The target is a transcriptional regulator from Gammaproteobacteria, possibly a single domain of it.

Target sequence: MKLADYIQTFSRSERMRVRTELAKRHGVSEVSVRAWANGIRRHPCTLEAIETTEQATGGKVTRHDLRPDIFGERSRDEQGAPSK

Starting antibody Fv, with heavy and light chains each numbered sequentially: VH: EVQLVESGGGLVQPGGSLRLSCAASGFIIRRAIMTWVRQAPGKGLEWVSVIERRGKTYYADSVKGRFTISRHNSKNTLFLQMNSLRAEDTAVYYCARGYRAYNMEVWGQGTTVTVSS VL: DIQMTQSPSSLSASVGDRVTITCRASQSIYKLLNWYQQKPGKAPKLLIFAADSLQTGAPSRFSGSGSGTDFTLTISSLQPEDFATYYCQQIYSSSSLTFGQGTKLEIK

The predicted pose of the binder on its target:
Amino acid sequence: MKLADYIQTFSRSERMRVRTELAKRHGVSEVSVRAWANGIRRHPCTLEAIETTEQATGGKVTRHDLRPDIFGERSRDEQGAPSK
Amino acid sequence: EVQLVESGGGLVQPGGSLRLSCAASGFIIRRAIMTWVRQAPGKGLEWVSVIERRGKTYYADSVKGRFTISRHNSKNTLFLQMNSLRAEDTAVYYCARGYRAYNMEVWGQGTTVTVSS
Amino acid sequence: DIQMTQSPSSLSASVGDRVTITCRASQSIYKLLNWYQQKPGKAPKLLIFAADSLQTGAPSRFSGSGSGTDFTLTISSLQPEDFATYYCQQIYSSSSLTFGQGTKLEIK
């Protein structure tokens, strides 16, 4: 799922805490996380940053969701991740 | 076909050592998050250790300083070195693979470790 | 460490029943909770990841819900093959990937 959609699965009162937790794991401000979610900025393309977001979302937000320009759209995953 | 096969279990005295192996096939172990989980007879699952793709490792407090997780990428094999074994380490030891977070999507069949006088 | 408490410890139900198992975390783990099924003599199997995402190959009668501290696994219509022990696991803290104590489901 997209990062914005993941954040919206939480109650409105929890969304700031969710963004703050993501920001802490990345070592950035909550403003940066909000910019990634609303599409003002692309999510960082380093594997470290991508894996941080995958882990912080329990695998709901994948590298294919974050950077389809690099990893392409989701297909059958030979690495063992769920396919859609 | 994706498989994990554990080996190296057996009977050992308290204070002894064992090295468990987990042979991986059908995927590249360096690209995975690899986890050890144990289960004492009649008990629940207990997380033991994890090694991340980039080699960072974490351990349960109960095994920290005694157990070492490692992998040999050219042999495509995960290891658990267990030192200073205690009776409470008696369990079936599973290895597991994940790609997304710490989700354990593939498991081996387990290997039994018995620590007894 | 984050403590994971499952309820009930065991239950019996009939085929076709709706079954609910709960898991409580000692602190907020957001949605970072997995559910596993283990049949006797077998390795565990991942059913649900990230609180409510069904694992590929898991039956659609299984569903998960919750966030924060309180989580639920639901089996909508119990089948004979669902006799197993179910475990929740928090994946919030990479240094302490703790499991709940398990819930044993017996089918009459």
């Amino acid at each position: 799922m997209k990062l914005a959609d993941y954040i919206q699965t939480f109650s409105r009162s929890e969304r700031m805490r969710v963004r703050t937790e993501l920001a802490k794991r990345h070592g950035v401000s909550e403003v940066s996380v909000r910019a990634w979610a609303n599409g003002i900025r692309r999510h960082p393309c380093t594997l470290e940053a991508i894996e941080t977001t995958e882990q912080a979302t329990g695998g709901k937000v994948t590298r294919h969701d974050l950077r389809p320009d690099i990893f392409g759209e989701r297909s059958r995953d030979e690495q063992g991740a769920p396919s859609k | 076909e994706v498989q994990l096969v554990e080996s190296g279990g057996g009977l050992v005295q308290p204070g002894g050592s064992l090295r468990l192996s987990c042979a991986a096939s059908g995927f590249i172990i360096r690209r995975a998050i690899m986890t050890w989980v144990r289960q004492a007879p009649g008990k629940g699952l207990e997380w033991v250790s994890v090694i991340e793709r980039r080699g960072k490792t974490y351990y349960a407090d109960s095994v920290k300083g005694r157990f070492t997780i490692s992998r040999h990428n050219s042999k495509n094999t995960l290891f658990l070195q267990m030192n200073s074994l205690r009776a409470e380490d008696t369990a079936v030891y599973y290895c597991a693979r994940g790609y997304r977070a710490y989700n354990m999507e593939v498991w081996g069949q387990g290997t039994t470790v018995t620590v007894s006088s | 460490d984050i403590q994971m408490t499952q309820s009930p410890s065991s239950l019996s139900a009939s085929v076709g029943d709706r079954v609910t198992i709960t898991c409580r975390a000692s602190q907020s783990i957001y949605k970072l909770l997995n559910w596993y099924q283990q049949k006797p003599g077998k390795a565990p199997k991942l059913l649900i990841f990230a609180a409510d995402s069904l694992q590929t190959g898991a039956p659609s009668r299984f569903s998960g819900s919750g966030s924060g501290t309180d989580f639920t696994l639901t089996i909508s219509s119990l089948q004979p093959e669902d006799f197993a022990t179910y475990y929740c696991q928090q994946i919030y803290s990479s240094s302490s990937l703790t499991f709940g104590q398990g819930t044993k489901l017996e089918i009459k």

Every structure and binding outcome here is a computed prediction, and none has been measured.

## Candidate 1

Q: Heavy Arg53 forms a salt bridge with target Glu51, heavy Arg100 rests on target Thr62, heavy Tyr102 grazes target Gln55, and light Tyr30 lies against target Phe10, Arg17, Val18 and Glu21. Does putting glutamate, glutamine, tryptophan and histidine in their respective places favour binding or disfavour it?

A: The prediction strongly disfavours it, yielding no reliable bound arrangement. Glutamate facing target Glu51 may turn attraction into repulsion, though any of the substitutions could contribute. The starting design remains the running best.

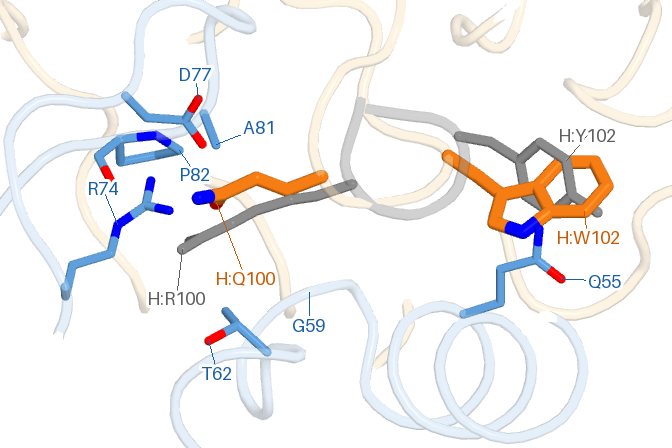
Heavy Gln100 and Trp102 are overlaid on the earlier pose near target Gln55, Thr62 and Arg74, with old side chains gray, new ones orange and target residues blue. These views use one predicted model apiece and draw its polar contacts as dashes; a bond that most other predictions lack is treated as absent in the text.

## Candidate 2

Q: Heavy Arg53 and Arg54 both pair with target Glu51, heavy Tyr99 brushes target Ala81, and light Asp52 pairs with target Lys60. With serine, tryptophan, arginine and threonine in their respective places, how well does this antibody bind?

A: Probably far less well, since the model cannot place it with confidence. Removing salt bridges from both chains is a plausible cause.

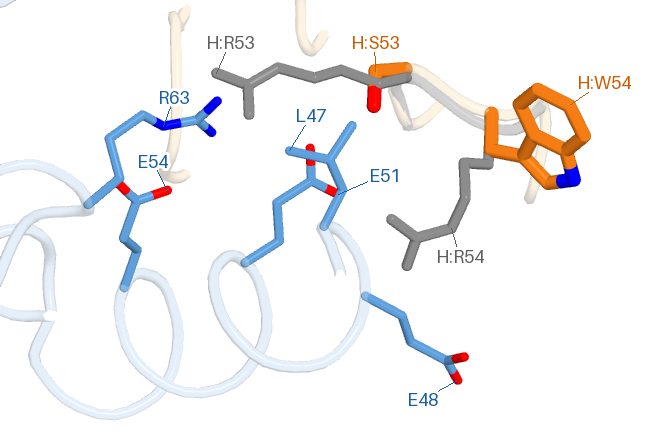
Heavy Ser53 and Trp54 are overlaid near target Glu48, Glu51 and Arg63.

## Candidate 3

Q: Take serine in place of heavy Arg100, which contacts target Thr62 near target Arg74, and phenylalanine in place of light Ser53, which hydrogen-bonds to target Lys60. In which direction, if any, does binding move?

A: Sharply downward in the prediction, with no dependable pose. Phenylalanine cannot replace serine's side-chain hydrogen bond, and easing the repulsion between the arginines apparently does not compensate for what is lost.

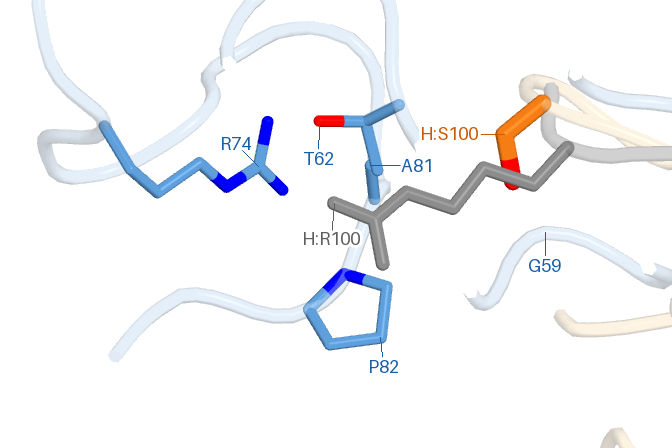
Heavy Ser100 is overlaid near target Thr62 and Arg74.

## Candidate 4

Q: Heavy Tyr99 and Tyr102 only skim target Ala81 and Gln55, respectively. How would you characterise the impact on the bound state of threonine in place of the first and methionine in place of the second?

A: The modelled bound state is greatly destabilised, and its geometry becomes uncertain. Such faint contacts do not explain this; perhaps the rings help shape their loop, CDR-H3.

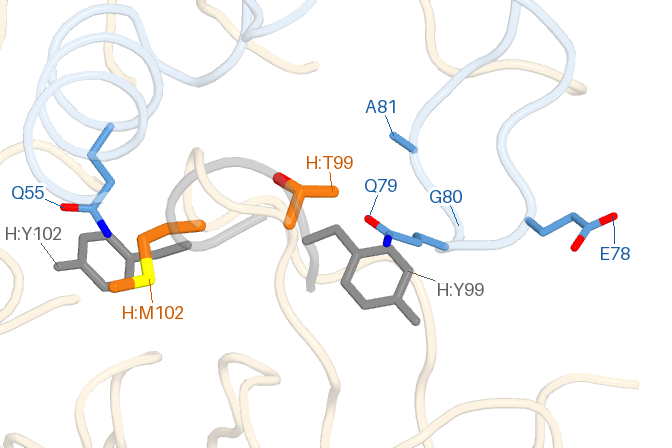
Heavy Thr99 and Met102 are overlaid near target Gln55 and Ala81.

## Candidate 5

Q: Heavy Arg100 meets target Thr62, heavy Asn103 hydrogen-bonds to the backbone of target Gly58, light Leu32 sits against target Ala56 and Thr57, and light Phe49, in the framework, grazes target Gly58 to Lys60. True or false: with histidine, glycine, tyrosine and valine in their respective places, binding falls below the running best.

A: True, by a wide predicted margin, and no convincing complex emerges. Glycine has no side chain to reach the target backbone, and tyrosine may crowd the space that leucine fills.

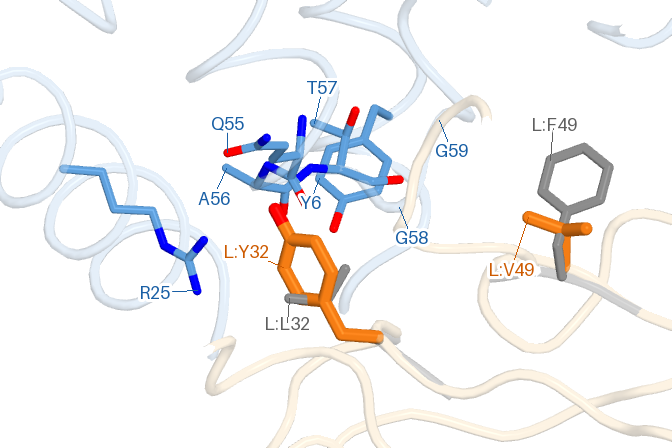
Light Tyr32 and Val49 are overlaid near target Ala56, Thr57 and Gly58.

## Candidate 6

Q: Heavy Asn103 bonds to target Gly58, light Tyr30 covers the patch around target Val18, light Asp52 pairs with target Lys60, and light Thr56 has no lasting contact. Does putting tyrosine, tryptophan, lysine and valine in their respective places favour binding or disfavour it?

A: It heavily disfavours predicted binding, leaving the pose unresolved. The new lysine would face the like charge of target Lys60, and the larger rings may fit poorly.

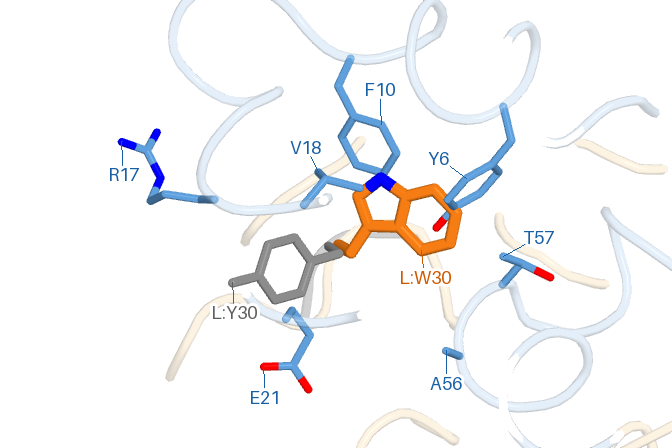
Light Trp30 is overlaid near target Phe10, Arg17, Val18 and Glu21.

## Candidate 7

Q: Consider lysine in place of heavy Arg100, beside target Thr62, and threonine in place of heavy Glu105, which skims target Gly80 and Pro82. Tyrosines also replace light Lys31, against target Thr9 and Phe10, and light Leu32, against target Ala56 and Thr57. How well does this antibody bind?

A: Probably much less well than the running best; the model settles on no clear placement. Extra bulk at light position 32 is again a suspect, but is not tested alone.

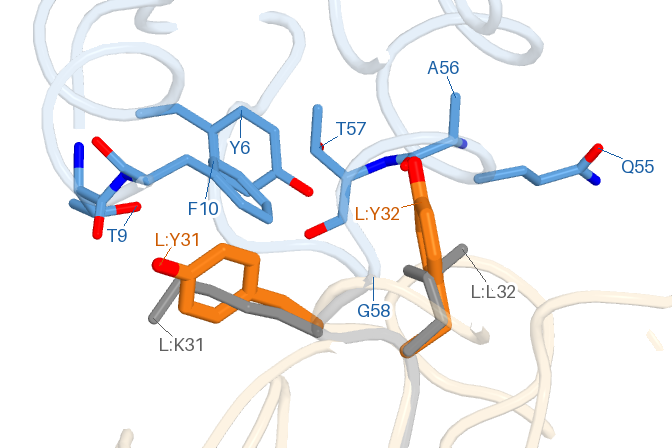
Light Tyr31 and Tyr32 are overlaid near target Thr9, Phe10, Ala56 and Thr57.

## Candidate 8

Q: Heavy Arg53 pairs with target Glu51, heavy Arg100 touches target Thr62, light Lys31 lies along target Thr9 and Phe10, and light Asp52 pairs with target Lys60. With leucine, histidine, tryptophan and asparagine in their respective places, which way, if any, does binding move?

A: Downward: predicted binding deteriorates. Heavy Leu53 contacts target Glu51 and makes a backbone hydrogen bond with it, while heavy His100 hydrogen-bonds to target Glu54 and rests against target Thr62 and Arg63. Light Trp31 touches target Phe10, and light Asn52 hydrogen-bonds to target Lys60.

However, light Tyr30 loses its packing against target Phe10, Val18 and Glu21. The new contacts seem not to repay that loss and the missing salt bridges.

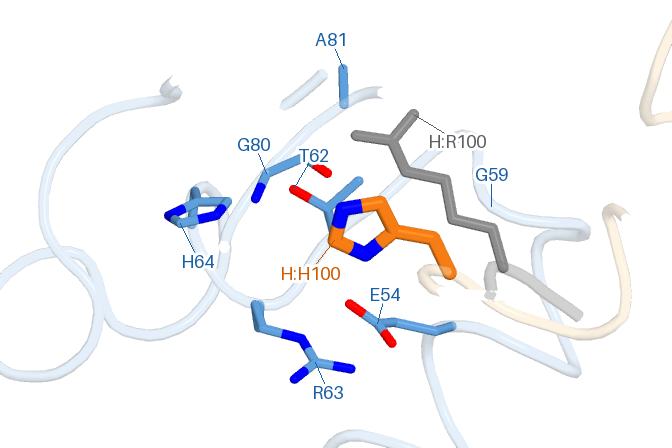
Heavy His100 is shown with target Glu54, Thr62 and Arg63.

## Candidate 9

Q: Heavy Glu105 brushes target Gly80 and Pro82. Light Leu32 meets target Ala56 and Thr57, light Ala50 meets target Gly58 and Lys60, and light Asp52 pairs with that lysine. How do methionine, aspartate, threonine and tryptophan in their respective places affect the bound state?

A: It is severely destabilised in the model, with no trustworthy pose. Burying aspartate where leucine sat is probably costly, and tryptophan cannot keep the salt bridge.

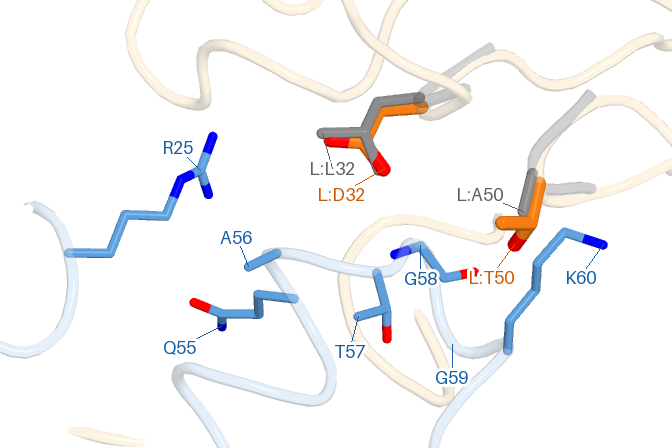
Light Asp32 and Thr50 are overlaid near target Ala56, Thr57, Gly58 and Lys60.

## Candidate 10

Q: Heavy Tyr102 grazes target Gln55, light Tyr30 covers the patch around target Val18, light Phe49 skims target Gly58 to Lys60, and light Tyr92 hydrogen-bonds to target Glu21. True or false: with valine, serine, glycine and phenylalanine in their respective places, binding falls below the running best.

A: True, it is predicted to bind far less well, and the pose shifts. Light Ser30 keeps only target Phe10, while light Phe92 lies against target Arg17, Val18 and Glu21 without the hydrogen bond to that glutamate. Heavy Val102 brushes target Arg25, light Gly49 has no stable contact, and heavy Asn103 loses its bond to target Gly58. Removing several rings may let the antibody slide.

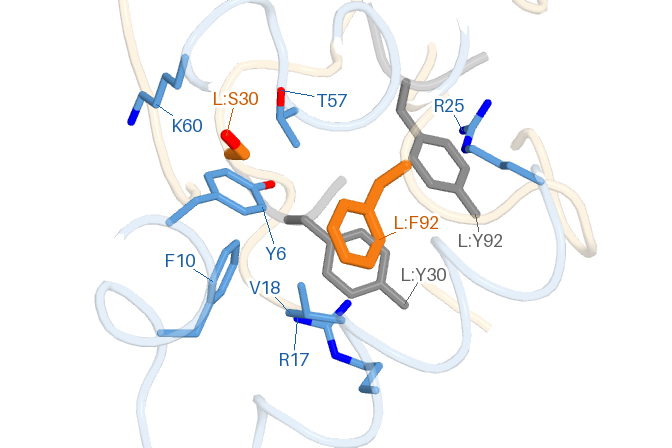
Light Phe92 and Ser30 are shown with target Phe10, Arg17, Val18 and Arg25.

## Candidate 11

Q: Take tryptophan in place of heavy Tyr102, lightly touching target Gln55, and methionine in place of light Ser53, hydrogen-bonded to target Lys60. Does this favour binding or disfavour it?

A: The model strongly disfavours it and finds no secure docking. The lost serine hydroxyl, the larger ring, or both could be responsible.

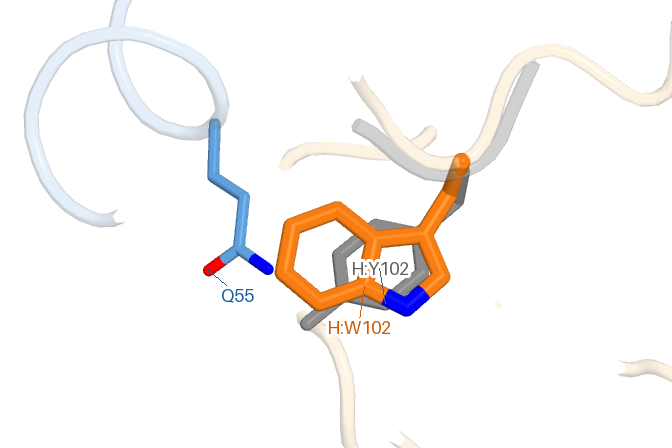
Heavy Trp102 is overlaid near target Gln55.

## Candidate 12

Q: Heavy Arg100 rests on target Thr62, heavy Tyr102 brushes target Gln55, heavy Glu105 skims target Gly80 and Pro82, and light Tyr30 covers the patch including target Glu21. With tyrosine, glutamine, tyrosine and glutamate in their respective places, which way, if any, does binding move?

A: Steeply downward, the model predicts, with the pose in doubt. One likely burden is light Glu30, which would trade a broad ring for a negative charge beside target Glu21.

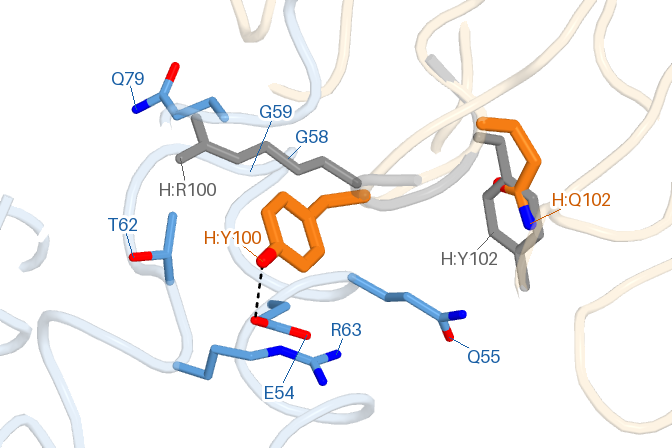
Heavy Tyr100 and Gln102 are shown with target Gln55, Thr62 and Arg63.

## Candidate 13

Q: Heavy Glu52 makes only glancing contact with target Gln55, as heavy Tyr99 does with target Ala81. What is the impact on the bound state of glutamine in place of the first and valine in place of the second?

A: The computed bound state is greatly destabilised and has no well-defined arrangement. The old contacts offer little explanation, though heavy Tyr99 may again matter as a support for its loop.

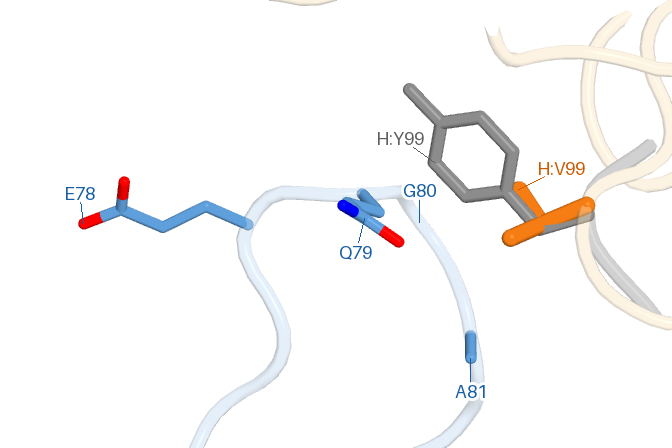
Heavy Val99 is overlaid near target Gly80 and Ala81.

## Candidate 14

Q: Put threonine in place of heavy Ile28, which has no lasting contact, and serine in place of heavy Ala101, against target Gln55 and Gly58. Phenylalanines replace heavy Tyr102, grazing target Gln55, and light Tyr30, against target Phe10, Arg17, Val18 and Glu21. How well does this antibody bind?

A: Probably better than before, and all four substitutions pass into the new running best. Light Phe30 keeps the whole patch, heavy Phe102 now packs against target Gln55, and heavy Ser101 retains target Gly58. Heavy Thr28 still lacks a steady partner.

Elsewhere, heavy Tyr99 settles onto target Ala81 and heavy Arg100 hydrogen-bonds to target His64. Keeping the rings while shedding their hydroxyls may allow a closer fit, but no single substitution can be credited.

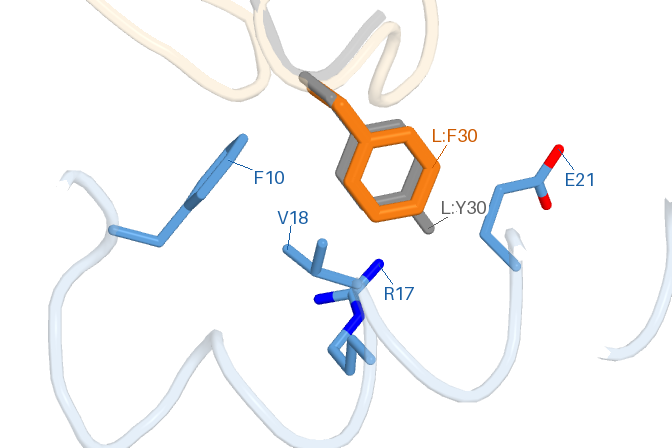
Light Phe30 is shown with target Phe10, Arg17, Val18 and Glu21.

## Candidate 15

Q: Heavy Ser101 touches target Gly58, light Leu32 meets target Ala56 and Thr57, light Thr56 brushes target Gln79, and light Tyr92 hydrogen-bonds to target Glu21. True or false: with proline, tyrosine, aspartate and alanine in their respective places, binding falls below the running best.

A: True; predicted binding is far weaker, with no credible pose, so these substitutions are dropped. Proline may distort CDR-H3, tyrosine may crowd light position 32, and alanine cannot supply the side-chain bond to target Glu21.

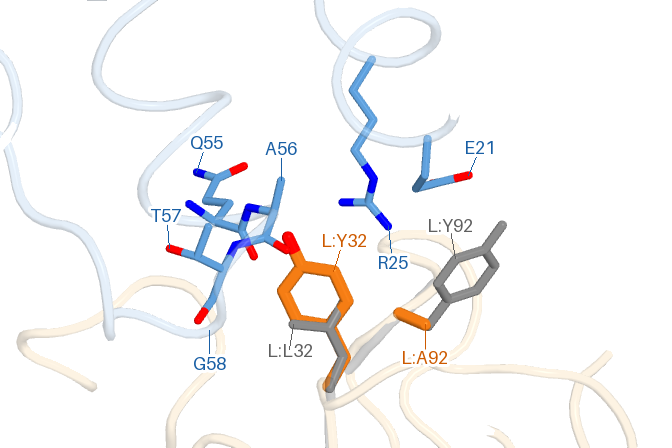
Light Tyr32 and Ala92 are overlaid near target Glu21, Arg25, Ala56 and Thr57.

## Candidate 16

Q: Neither heavy Glu52 nor heavy Gly98 keeps a steady contact with the target in the running best. Does putting glutamine in place of the first and serine in place of the second favour binding or disfavour it?

A: It favours predicted binding, and both substitutions are kept. Heavy Gln52 only brushes target Gln55, and heavy Ser98 has no lasting contact, but heavy Tyr99 gains packing against target Pro82 and heavy Ser101 against target Gln55.

The effect may be indirect: serine could steady CDR-H3, and glutamine removes a negative charge from a loop facing acidic target residues. The same glutamine appears in candidate 13, which points to heavy Val99 as the likelier problem there, although the backgrounds differ.

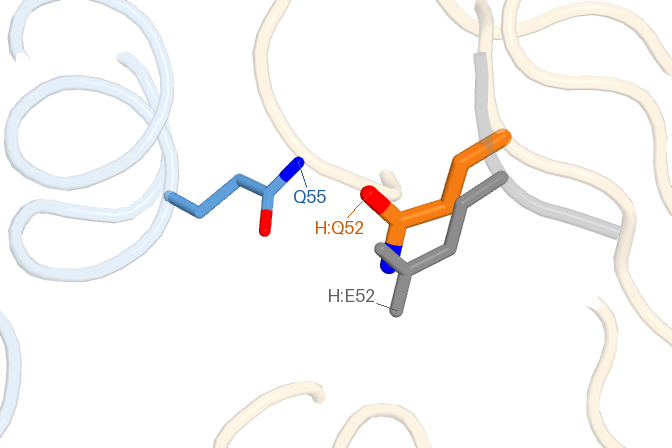
Heavy Gln52 is shown with target Gln55.

## What the target wants

Candidate 16 is the overall best, with a confidently modelled interface and far better predicted binding than the start. It carries heavy Thr28, Gln52, Ser98, Ser101 and Phe102, and light Phe30.

Final sequence: VH: EVQLVESGGGLVQPGGSLRLSCAASGFTIRRAIMTWVRQAPGKGLEWVSVIQRRGKTYYADSVKGRFTISRHNSKNTLFLQMNSLRAEDTAVYYCARSYRSFNMEVWGQGTTVTVSS VL: DIQMTQSPSSLSASVGDRVTITCRASQSIFKLLNWYQQKPGKAPKLLIFAADSLQTGAPSRFSGSGSGTDFTLTISSLQPEDFATYYCQQIYSSSSLTFGQGTKLEIK

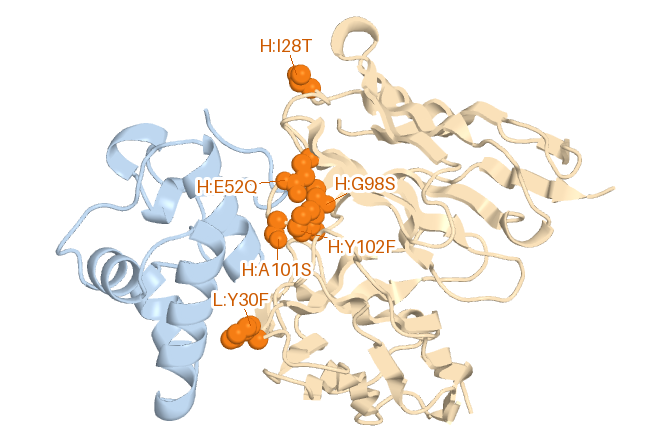
The final complex has the target in pale blue and the antibody in pale orange, with side chains that differ from the start as orange spheres.

On the light chain, the predictions favour a phenyl ring at position 30 over target Phe10, Arg17, Val18 and Glu21, with light Lys31 alongside and light Tyr92 hydrogen-bonding to that glutamate. Light Leu32 suits target Ala56 and Thr57. Around target Lys60, they favour small light Ala50, acidic light Asp52 and the hydroxyl of light Ser53.

On the heavy chain, they favour arginines at 53 and 54 facing target Glu51, and at 100, which ends up paired with target Glu78. Heavy Tyr99 lays a ring against target Gly80 to Pro82, small heavy Ser101 and aromatic heavy Phe102 meet target Gln55, and heavy Asn103 bonds to the backbone of target Gly58.

The predictions argue against removing the salt bridges, putting bulk or charge at light 32, placing large hydrophobic residues at light 53, and giving up or enlarging the rings at light 30 and heavy 102. Losing heavy Tyr99 also looks costly. Because the substitutions always come in groups, these preferences are inferences, but together they favour modest changes that preserve the interface's rings and charge pairs.